# Editing a nanobody against a response regulator receiver domain

A protein surface that mixes charged and hydrophobic groups poses a double problem: a binder must cover the nonpolar patches while replacing the hydrogen bonds that neighboring polar groups give up with water. The site examined here, on a response regulator receiver domain protein from Bacteriovorax sp. BSW11_IV, was such a surface, rich in carboxylates interspersed with tyrosines and isoleucines. All structures and binding effects below were inferred by computation, and none was measured.

Target sequence: MRQGPALMKKIYFIERDRFLREFYEGFGKKYGVECYTDDSGIESTYIIKDMAPDVISLDVKTAIEVGLDEMMNVLNEEVISQIPVVLIQNPDEDLPEVLAKRAKKVLVRPLAIERLIDDLLE

Starting nanobody sequence: QVQLVESGGGLVQAGGSLRLSCAASESTLSIYRMGWFRQAPGPEREFVATINWSSGSTYYRNSVKGRFTISRDNAKNTVYLQMNNMKPEDTAVYYCAAINYPDGDSDGTETYWGQGTQVTVSS

The two are predicted to dock like this:
Amino acid sequence: MRQGPALMKKIYFIERDRFLREFYEGFGKKYGVECYTDDSGIESTYIIKDMAPDVISLDVKTAIEVGLDEMMNVLNEEVISQIPVVLIQNPDEDLPEVLAKRAKKVLVRPLAIERLIDDLLE
Amino acid sequence: QVQLVESGGGLVQAGGSLRLSCAASESTLSIYRMGWFRQAPGPEREFVATINWSSGSTYYRNSVKGRFTISRDNAKNTVYLQMNNMKPEDTAVYYCAAINYPDGDSDGTETYWGQGTQVTVSS
């Protein structure tokens, strides 16, 4: 169901790889989605709460490199805990149980680029 | 270590403009994001605007969109906030914040805060 032009879907990407962040920002323009990218998620609770994204896309390697305890503190903050999380992981990458329990869905690379927005929002 | 120096605060009439600047001191650390927060008496510090240092991507609090513009000068390690069409509700102490990249061993990010600059909008 398509909403009127005043309602735009919003995606918050947490991704340490600079190339992927730039790629995701280009998606916003192409697909009519508001995208914000963040290379750690740490100290970002103010931005996440103000944006109120429809989904958080979390790169699993990024979460591990940042620190699982710190990442879970952000994701389980009272307001943010209501936002669905979709994990993106590489093949053969271990999936920490704490992330799996918090997430709505896990996508495994390589991703179909034309389907990525739909896969995140569904 | 990053040290932040804000300037440009002051008194302005409603509808007027101010430009804040915040210079990060000399540092070997890489900044990944800079931004502005504000605090009026009573409420907690609220987000205003942010800019990703490498990509230049910006995000604005909804109440300031179209009136405020954040920009950067990478050569000077300086972020600016141009505030136009100001309203009494913009009155606050404005804080510059910088978040640097972790050093690569998963220590996490560090956030540095300026001392704040008072902005007062009279009606």
């Amino acid at each position: 169901m398509r909403q009127g032009p005043a309602l735009m879907k919003k995606i918050y990407f947490i991704e340490r790889d600079r190339f992927l962040r730039e790629f995701y920002e280009g998606f916003g323009k192409k697909y009519g989605v508001e995208c914000y990218t963040d290379d750690s998620g740490i100290e970002s609770t103010y931005i996440i709460k103000d944006m109120a994204p429809d989904v958080i896309s979390l790169d699993v390697k990024t979460a591990i490199e940042v620190g699982l305890d710190e990442m879970m503190n952000v994701l389980n903050e009272e307001v943010i805990s209501q936002i669905p999380v979709v994990l993106i992981q590489n093949p053969d990458e271990d999936l920490p149980e704490v992330l799996a329990k918090r997430a709505k869905k896990v996508l495994v690379r390589p991703l179909a680029i034309e389907r990525l927005i739909d896969d995140l929002l569904e | 270590q990053v040290q932040l120096v804000e300037s440009g605060g002051g008194l302005v009439q409603a509808g007027g403009s101010l430009r804040l600047s915040c210079a990060a001191s000399e540092s070997t650390l890489s900044i990944y994001r800079m931004g502005w927060f504000r605090q009026a008496p009573g409420p907690e510090r609220e987000f205003v605007a942010t800019i990703n240092w490498s990509s230049g991507s910006t995000y604005y609090r909804n109440s300031v969109k179209g009136r405020f513009t954040i920009s950067r000068d990478n050569a000077k390690n300086t972020v600016y906030l141009q505030m136009n069409n100001m309203k009494p509700e913009d009155t606050a102490v404005y804080y510059c914040a910088a978040i640097n990249y972790p050093d690569g061993d998963s220590d996490g990010t560090e956030t540095y805060w300026g001392q704040g600059t008072q902005v007062t909008v009279s009606s």

Residues are numbered sequentially along each chain, without an antibody numbering scheme.

In the starting model, binder R33 formed a salt bridge with target D38, while binder F37, F47 and Y59 lay against the target's Y46 to M51 stretch. Binder S57 and Y101 hydrogen-bonded to target E25 and R21, respectively. Each mutant was made from the best design so far and compared with it.

## R33H

In the predictions, R33H appeared to compromise binding. The CDR1 arginine had paired with target D38, hydrogen-bonded to S44 and rested against I47. With histidine, no reliable binding arrangement emerged. Histidine is shorter and mostly uncharged, so it probably could not replace arginine in this acidic region. R33 was retained.

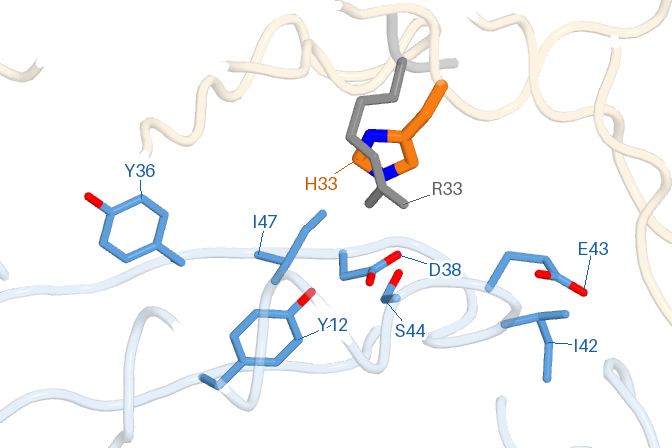
R33H near target D38, S44 and I47, with the old side chain in gray, the new one in orange and target residues in blue. Dashes in these pictures mark polar contacts in a single prediction; only those that persist from model to model count as bonds in the text.

## T109H

When T109H was modeled, the complex was stabilized. The CDR3 threonine had only grazed target S40, I42 and E43, whereas histidine settled against I42 and E43, suggesting that its larger ring filled unused space. Elsewhere, binder S106 gained packing and a backbone hydrogen bond with target V66, and binder R33 lost its bond to target S44. This mutant became the best design so far.

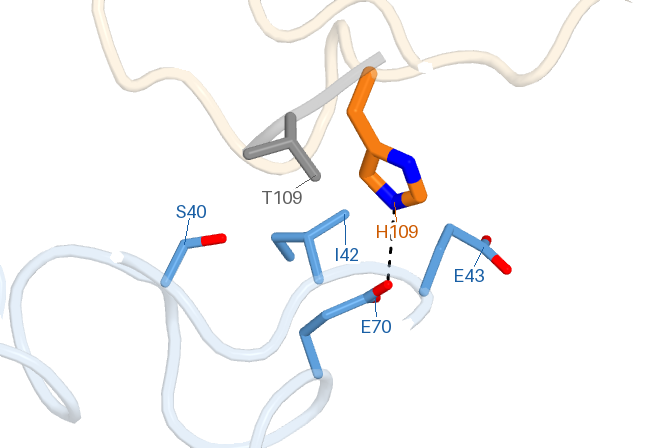
T109H beside target S40, I42 and E43.

## N52L

Given N52L, the binder was predicted to bind the target worse. The CDR2 asparagine had hydrogen-bonded to target D39, and the leucine mutant could not be placed with confidence. Leucine is similar in size but has no polar side-chain group, which plausibly made it a poor neighbor for an acidic loop. The edit was dropped.

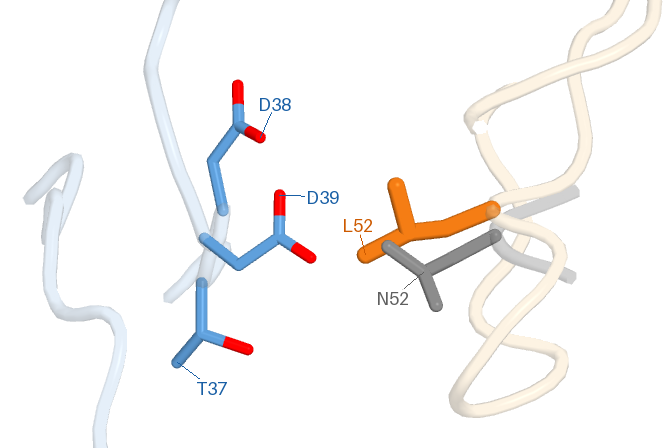
N52L next to target T37, D38 and D39.

## S54D/S106R/H109T

Computationally, S54D/S106R/H109T appeared to be roughly neutral. In CDR2, D54 turned a marginal contact with target R21 into a salt bridge. In CDR3, R106 gave up the serine's contacts with target V66 and approached the similarly charged target R16, while T109 kept the packing on target I42 but not E43. Binder R33 regained its bond to target S44. Gains and losses may have canceled, and none of these edits was kept.

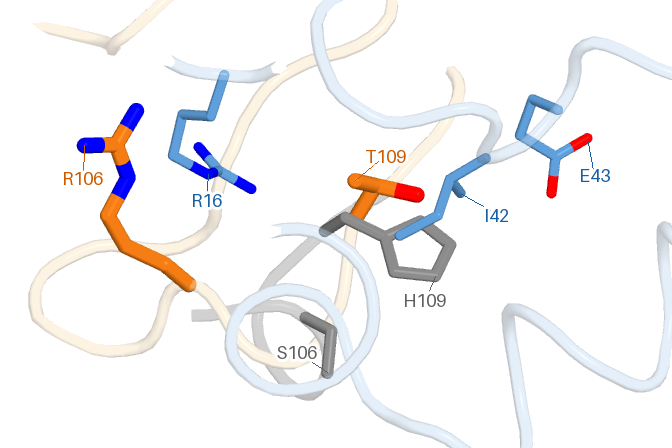
S106R and H109T near target R16, I42 and E43, with the old binder superimposed on the new pose.

## I99V/T111P

Modeling I99V/T111P gave a less stable complex. In CDR3, I99 had leaned on target E43, which T111 only brushed. The mutant had no dependable pose. Valine shortens the side chain, and proline restricts the backbone and removes its amide hydrogen, so lost packing or a distorted loop could have been responsible. Both edits were discarded.

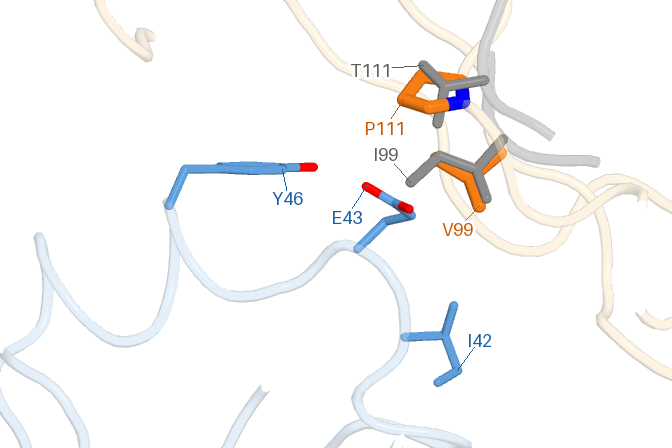
I99V and T111P near target I42, E43 and Y46.

## Y59F

With Y59F, the binder was expected to bind far worse. This CDR2 tyrosine had nestled among target Y36, I47, D50 and M51, hydrogen-bonding to D50 and the M51 backbone. Phenylalanine keeps the ring and removes only the hydroxyl, yet no convincing complex was found. The hydroxyl therefore seemed to anchor the ring in a way that hydrophobic contact alone could not. Y59 stayed.

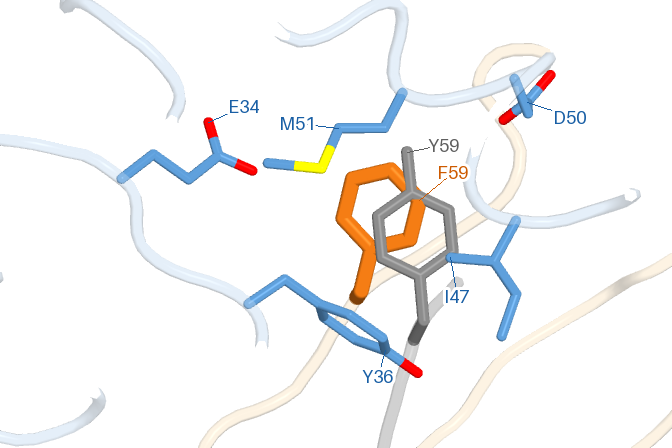
Y59F among target Y36, I47, D50 and M51.

## H109A/T111H

According to the calculations, H109A/T111H severely compromised binding. Alanine removed the ring that had covered target I42 and E43, while histidine added bulk at binder position 111, previously at the fringe of E43. The mutant's placement was uncertain. Losing the ring was a plausible cause, but this pair and the earlier proline mutant both altered T111, so its role remained open. Neither edit was adopted.

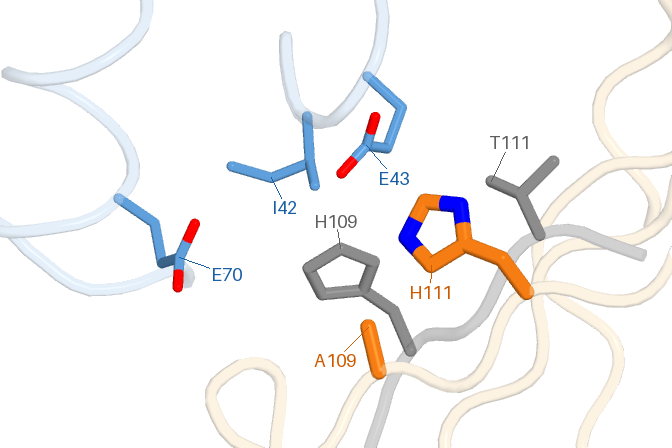
H109A and T111H near target I42, E43 and E70.

## S57N/T58I/G108N

Once S57N/T58I/G108N was introduced, the modeled complex was stabilized. CDR2 position 57 exchanged the serine's hydrogen bond to target E25 for packing on target Y36 and a bond to the T37 backbone. Asparagine's longer reach and amide group may have suited that strand. I58 remained as peripheral to target Y36 as threonine had been, and CDR3 position 108 made no persistent contact before or after. The contacts pointed to N57 without isolating it, and all three edits were carried forward.

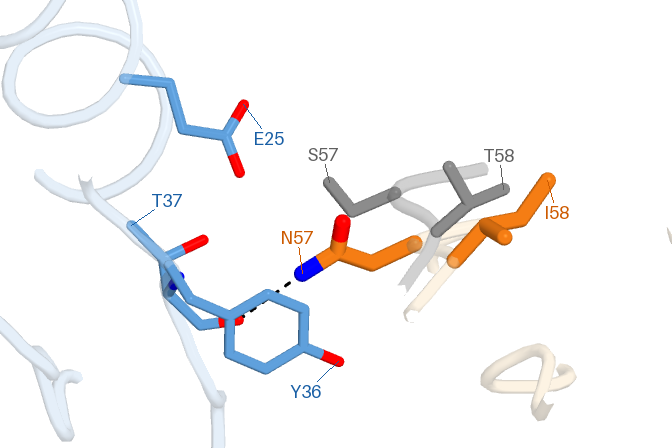
S57N and T58I near target E25, Y36 and T37.

## T50V

Given T50V, the binder was predicted to bind better. The CDR2 threonine had scarcely reached target Y46 and I47, but valine packed against both. The two side chains have nearly the same shape, so trading a hydroxyl for a methyl probably matched this hydrophobic patch better. Binder F47 also gained contact with target D50, and binder S54 a hydrogen bond to target D39. V50 joined the best design so far.

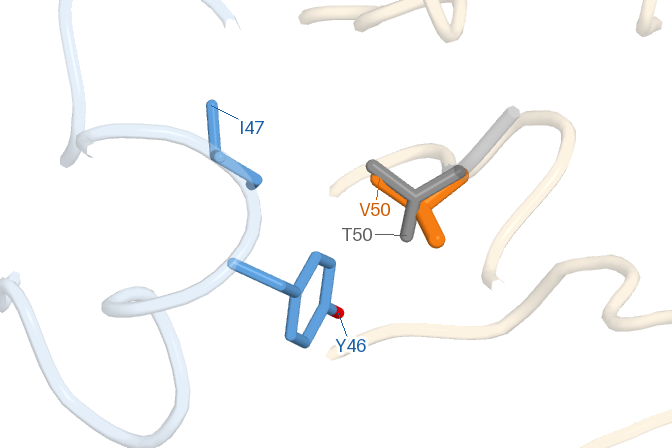
T50V facing target Y46 and I47.

## R33Y/N52Y/Y59V

In the computed comparison, R33Y/N52Y/Y59V appeared to weaken binding greatly. By now, binder R33 supplemented its salt bridge to target D38 with hydrogen bonds to S44, Y46 and the backbone of I42 and E43. Binder N52 sat loosely beside target Y36 through D39, and Y59 retained its packing and bonds. The mutant removed the arginine's charge, enlarged position 52 and stripped the ring and hydroxyl from position 59, and it yielded no credible pose. The damage could not be apportioned, and all three edits were rejected.

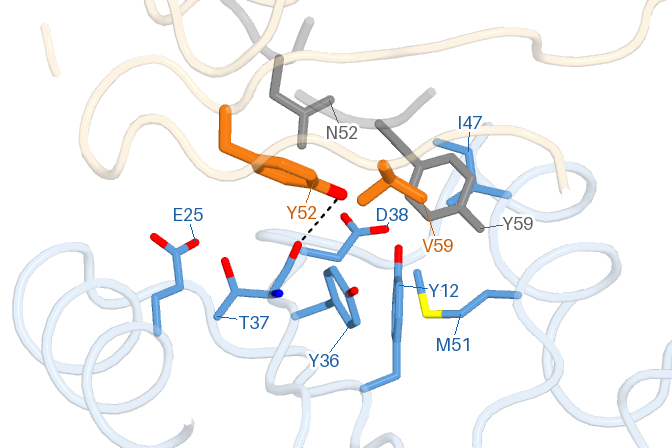
Y59V and N52Y near target Y36, T37, D38, I47 and M51.

## V50T/N57S

When the reversions V50T/N57S were modeled, the complex was destabilized. T50 held on to target I47 but lost Y46. S57 lay against target Y36 without the hydrogen bonds that N57 had by then made to target E25 and T37. Binder framework residue N62 also lost its hold on target D50. The result was consistent with the earlier gains at these positions, and V50 and N57 were retained.

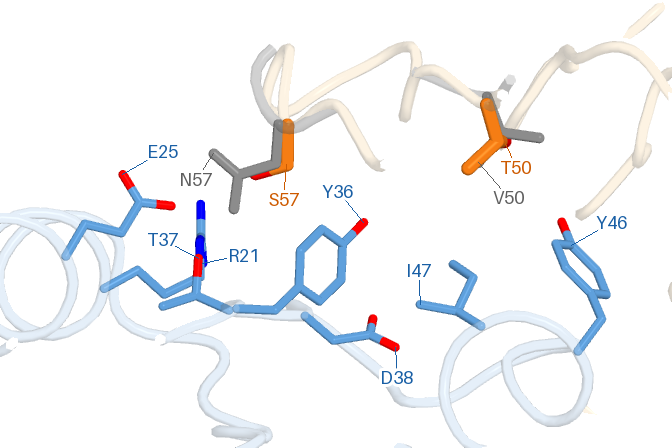
N57S and V50T near target E25, Y36, T37, Y46 and I47.

## I58T/I99A/H109T

With I58T/I99A/H109T, predicted binding was far worse. The binder shifted on the target, and neither T58 nor A99 kept a stable contact. T109 hydrogen-bonded to target D39, leaving the I42 and E43 site that histidine had occupied. Binder Y32 lost target S40 and I42, although binder V50 reached target Y36 and binder S55 bonded to target E25. Shrinking two CDR3 side chains together may have removed support around target E43. The mutant was set aside.

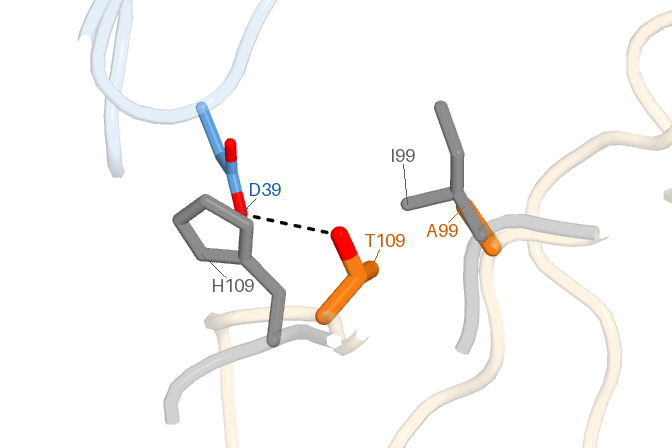
H109T and I99A with target D39, the old binder superimposed on the new pose.

## S106R

Predicted on its own, S106R appeared to be about neutral. The serine now only skimmed target E70. Arginine again came close to target R16, and binder Y101 lost contact with target I42. The contacts did not explain why these changes cost so little, though an exposed arginine may be screened by water. S106 was kept.

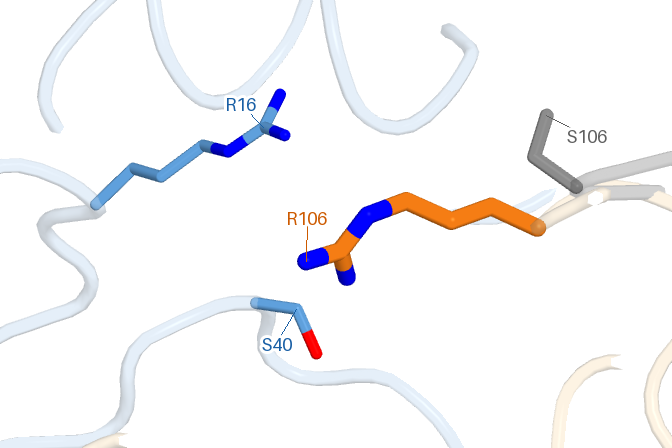
S106R with target R16 and S40.

## Y32Q/D107S

Modeling Y32Q/D107S destabilized the complex. The CDR1 tyrosine had covered target S40 and I42 and hydrogen-bonded to D38, S40 and the I42 backbone, whereas glutamine made no lasting contact. In CDR3, S107 removed a negative charge near target E70 and lightly touched V66. Binder Y101 gained a bond to target S40, but binder S54 and N57 lost bonds to target D39, E25 and T37. Losing the tyrosine probably outweighed any relief of repulsion, though neither edit was tested alone. Both were dropped.

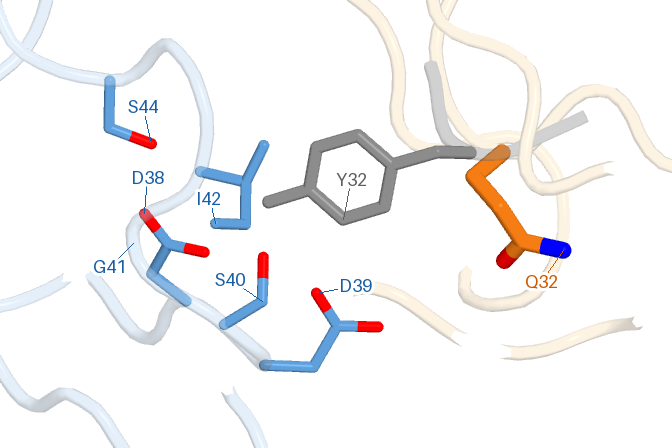
Y32Q beside target D38, S40, I42 and S44.

## S55M/I99T

Given S55M/I99T, the binder was predicted to bind far better. In CDR2, serine had hardly touched target R21, while methionine stretched across target R18, R21 and E22. Such charged residues have hydrocarbon stems that a flexible nonpolar side chain can cover. T99 kept only a faint contact with target E43.

Elsewhere, binder Y32 traded packing on target I42 for D39 and bonded to S44, and binder N52 bonded to target Y36. Binder R33 lost its bond to the target I42 backbone, and binder S54 its bond to target D39. The methionine's new packing was the likelier explanation, but the pair was never separated. Both edits were kept.

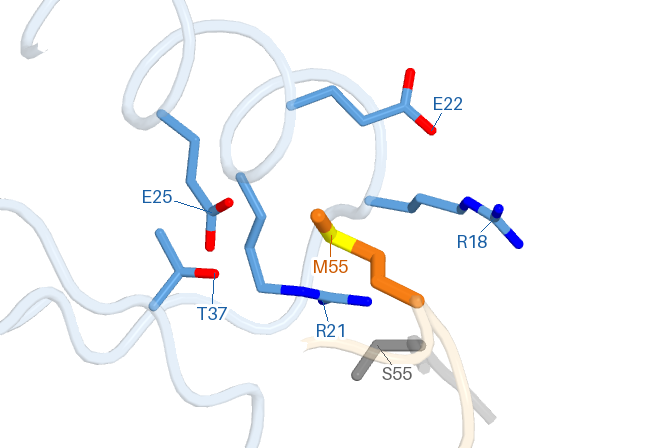
S55M against target R18, R21 and E22.

## The final design

The best design overall carried T50V/S55M/S57N/T58I/I99T/G108N/T109H. It was predicted to bind far better than the starting nanobody, with a confidently modeled interface.

Final sequence: QVQLVESGGGLVQAGGSLRLSCAASESTLSIYRMGWFRQAPGPEREFVAVINWSMGNIYYRNSVKGRFTISRDNAKNTVYLQMNNMKPEDTAVYYCAATNYPDGDSDNHETYWGQGTQVTVSS

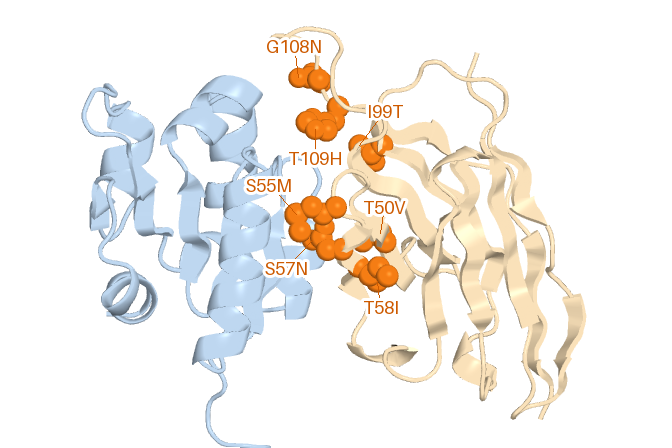
The whole final complex, with the target in pale blue, the binder in pale orange and side chains that differ from the start as orange spheres.

## What this target wants from a binder

The predictions favored a long cation at binder position 33, facing target D38, and a tyrosine with its hydroxyl at 59, facing target D50 and M51. Beside these anchors, they favored a small hydrophobic side chain at binder position 50 against target Y46 and I47, and histidine at 109 over target I42. Binder F37, F47 and N62 supplied framework contacts and Y101 engaged target D39, but none of these was edited.

Evidence from combined edits also favored tyrosine at binder position 32 along the target's D38 to S44 stretch, a long nonpolar side chain at 55 across the R18 to E22 helix, and an amide at 57 near the T37 backbone. Position 52 fared best with its small polar asparagine. The separate effects of positions 58, 99, 108 and 111 remained unresolved.

The models argued against replacing R33 with a ring, removing the Y59 hydroxyl, placing hydrophobic bulk at binder position 52, or shrinking 99 and 109 together. Overall, they favored adding packing where contact was loose while preserving the polar anchors.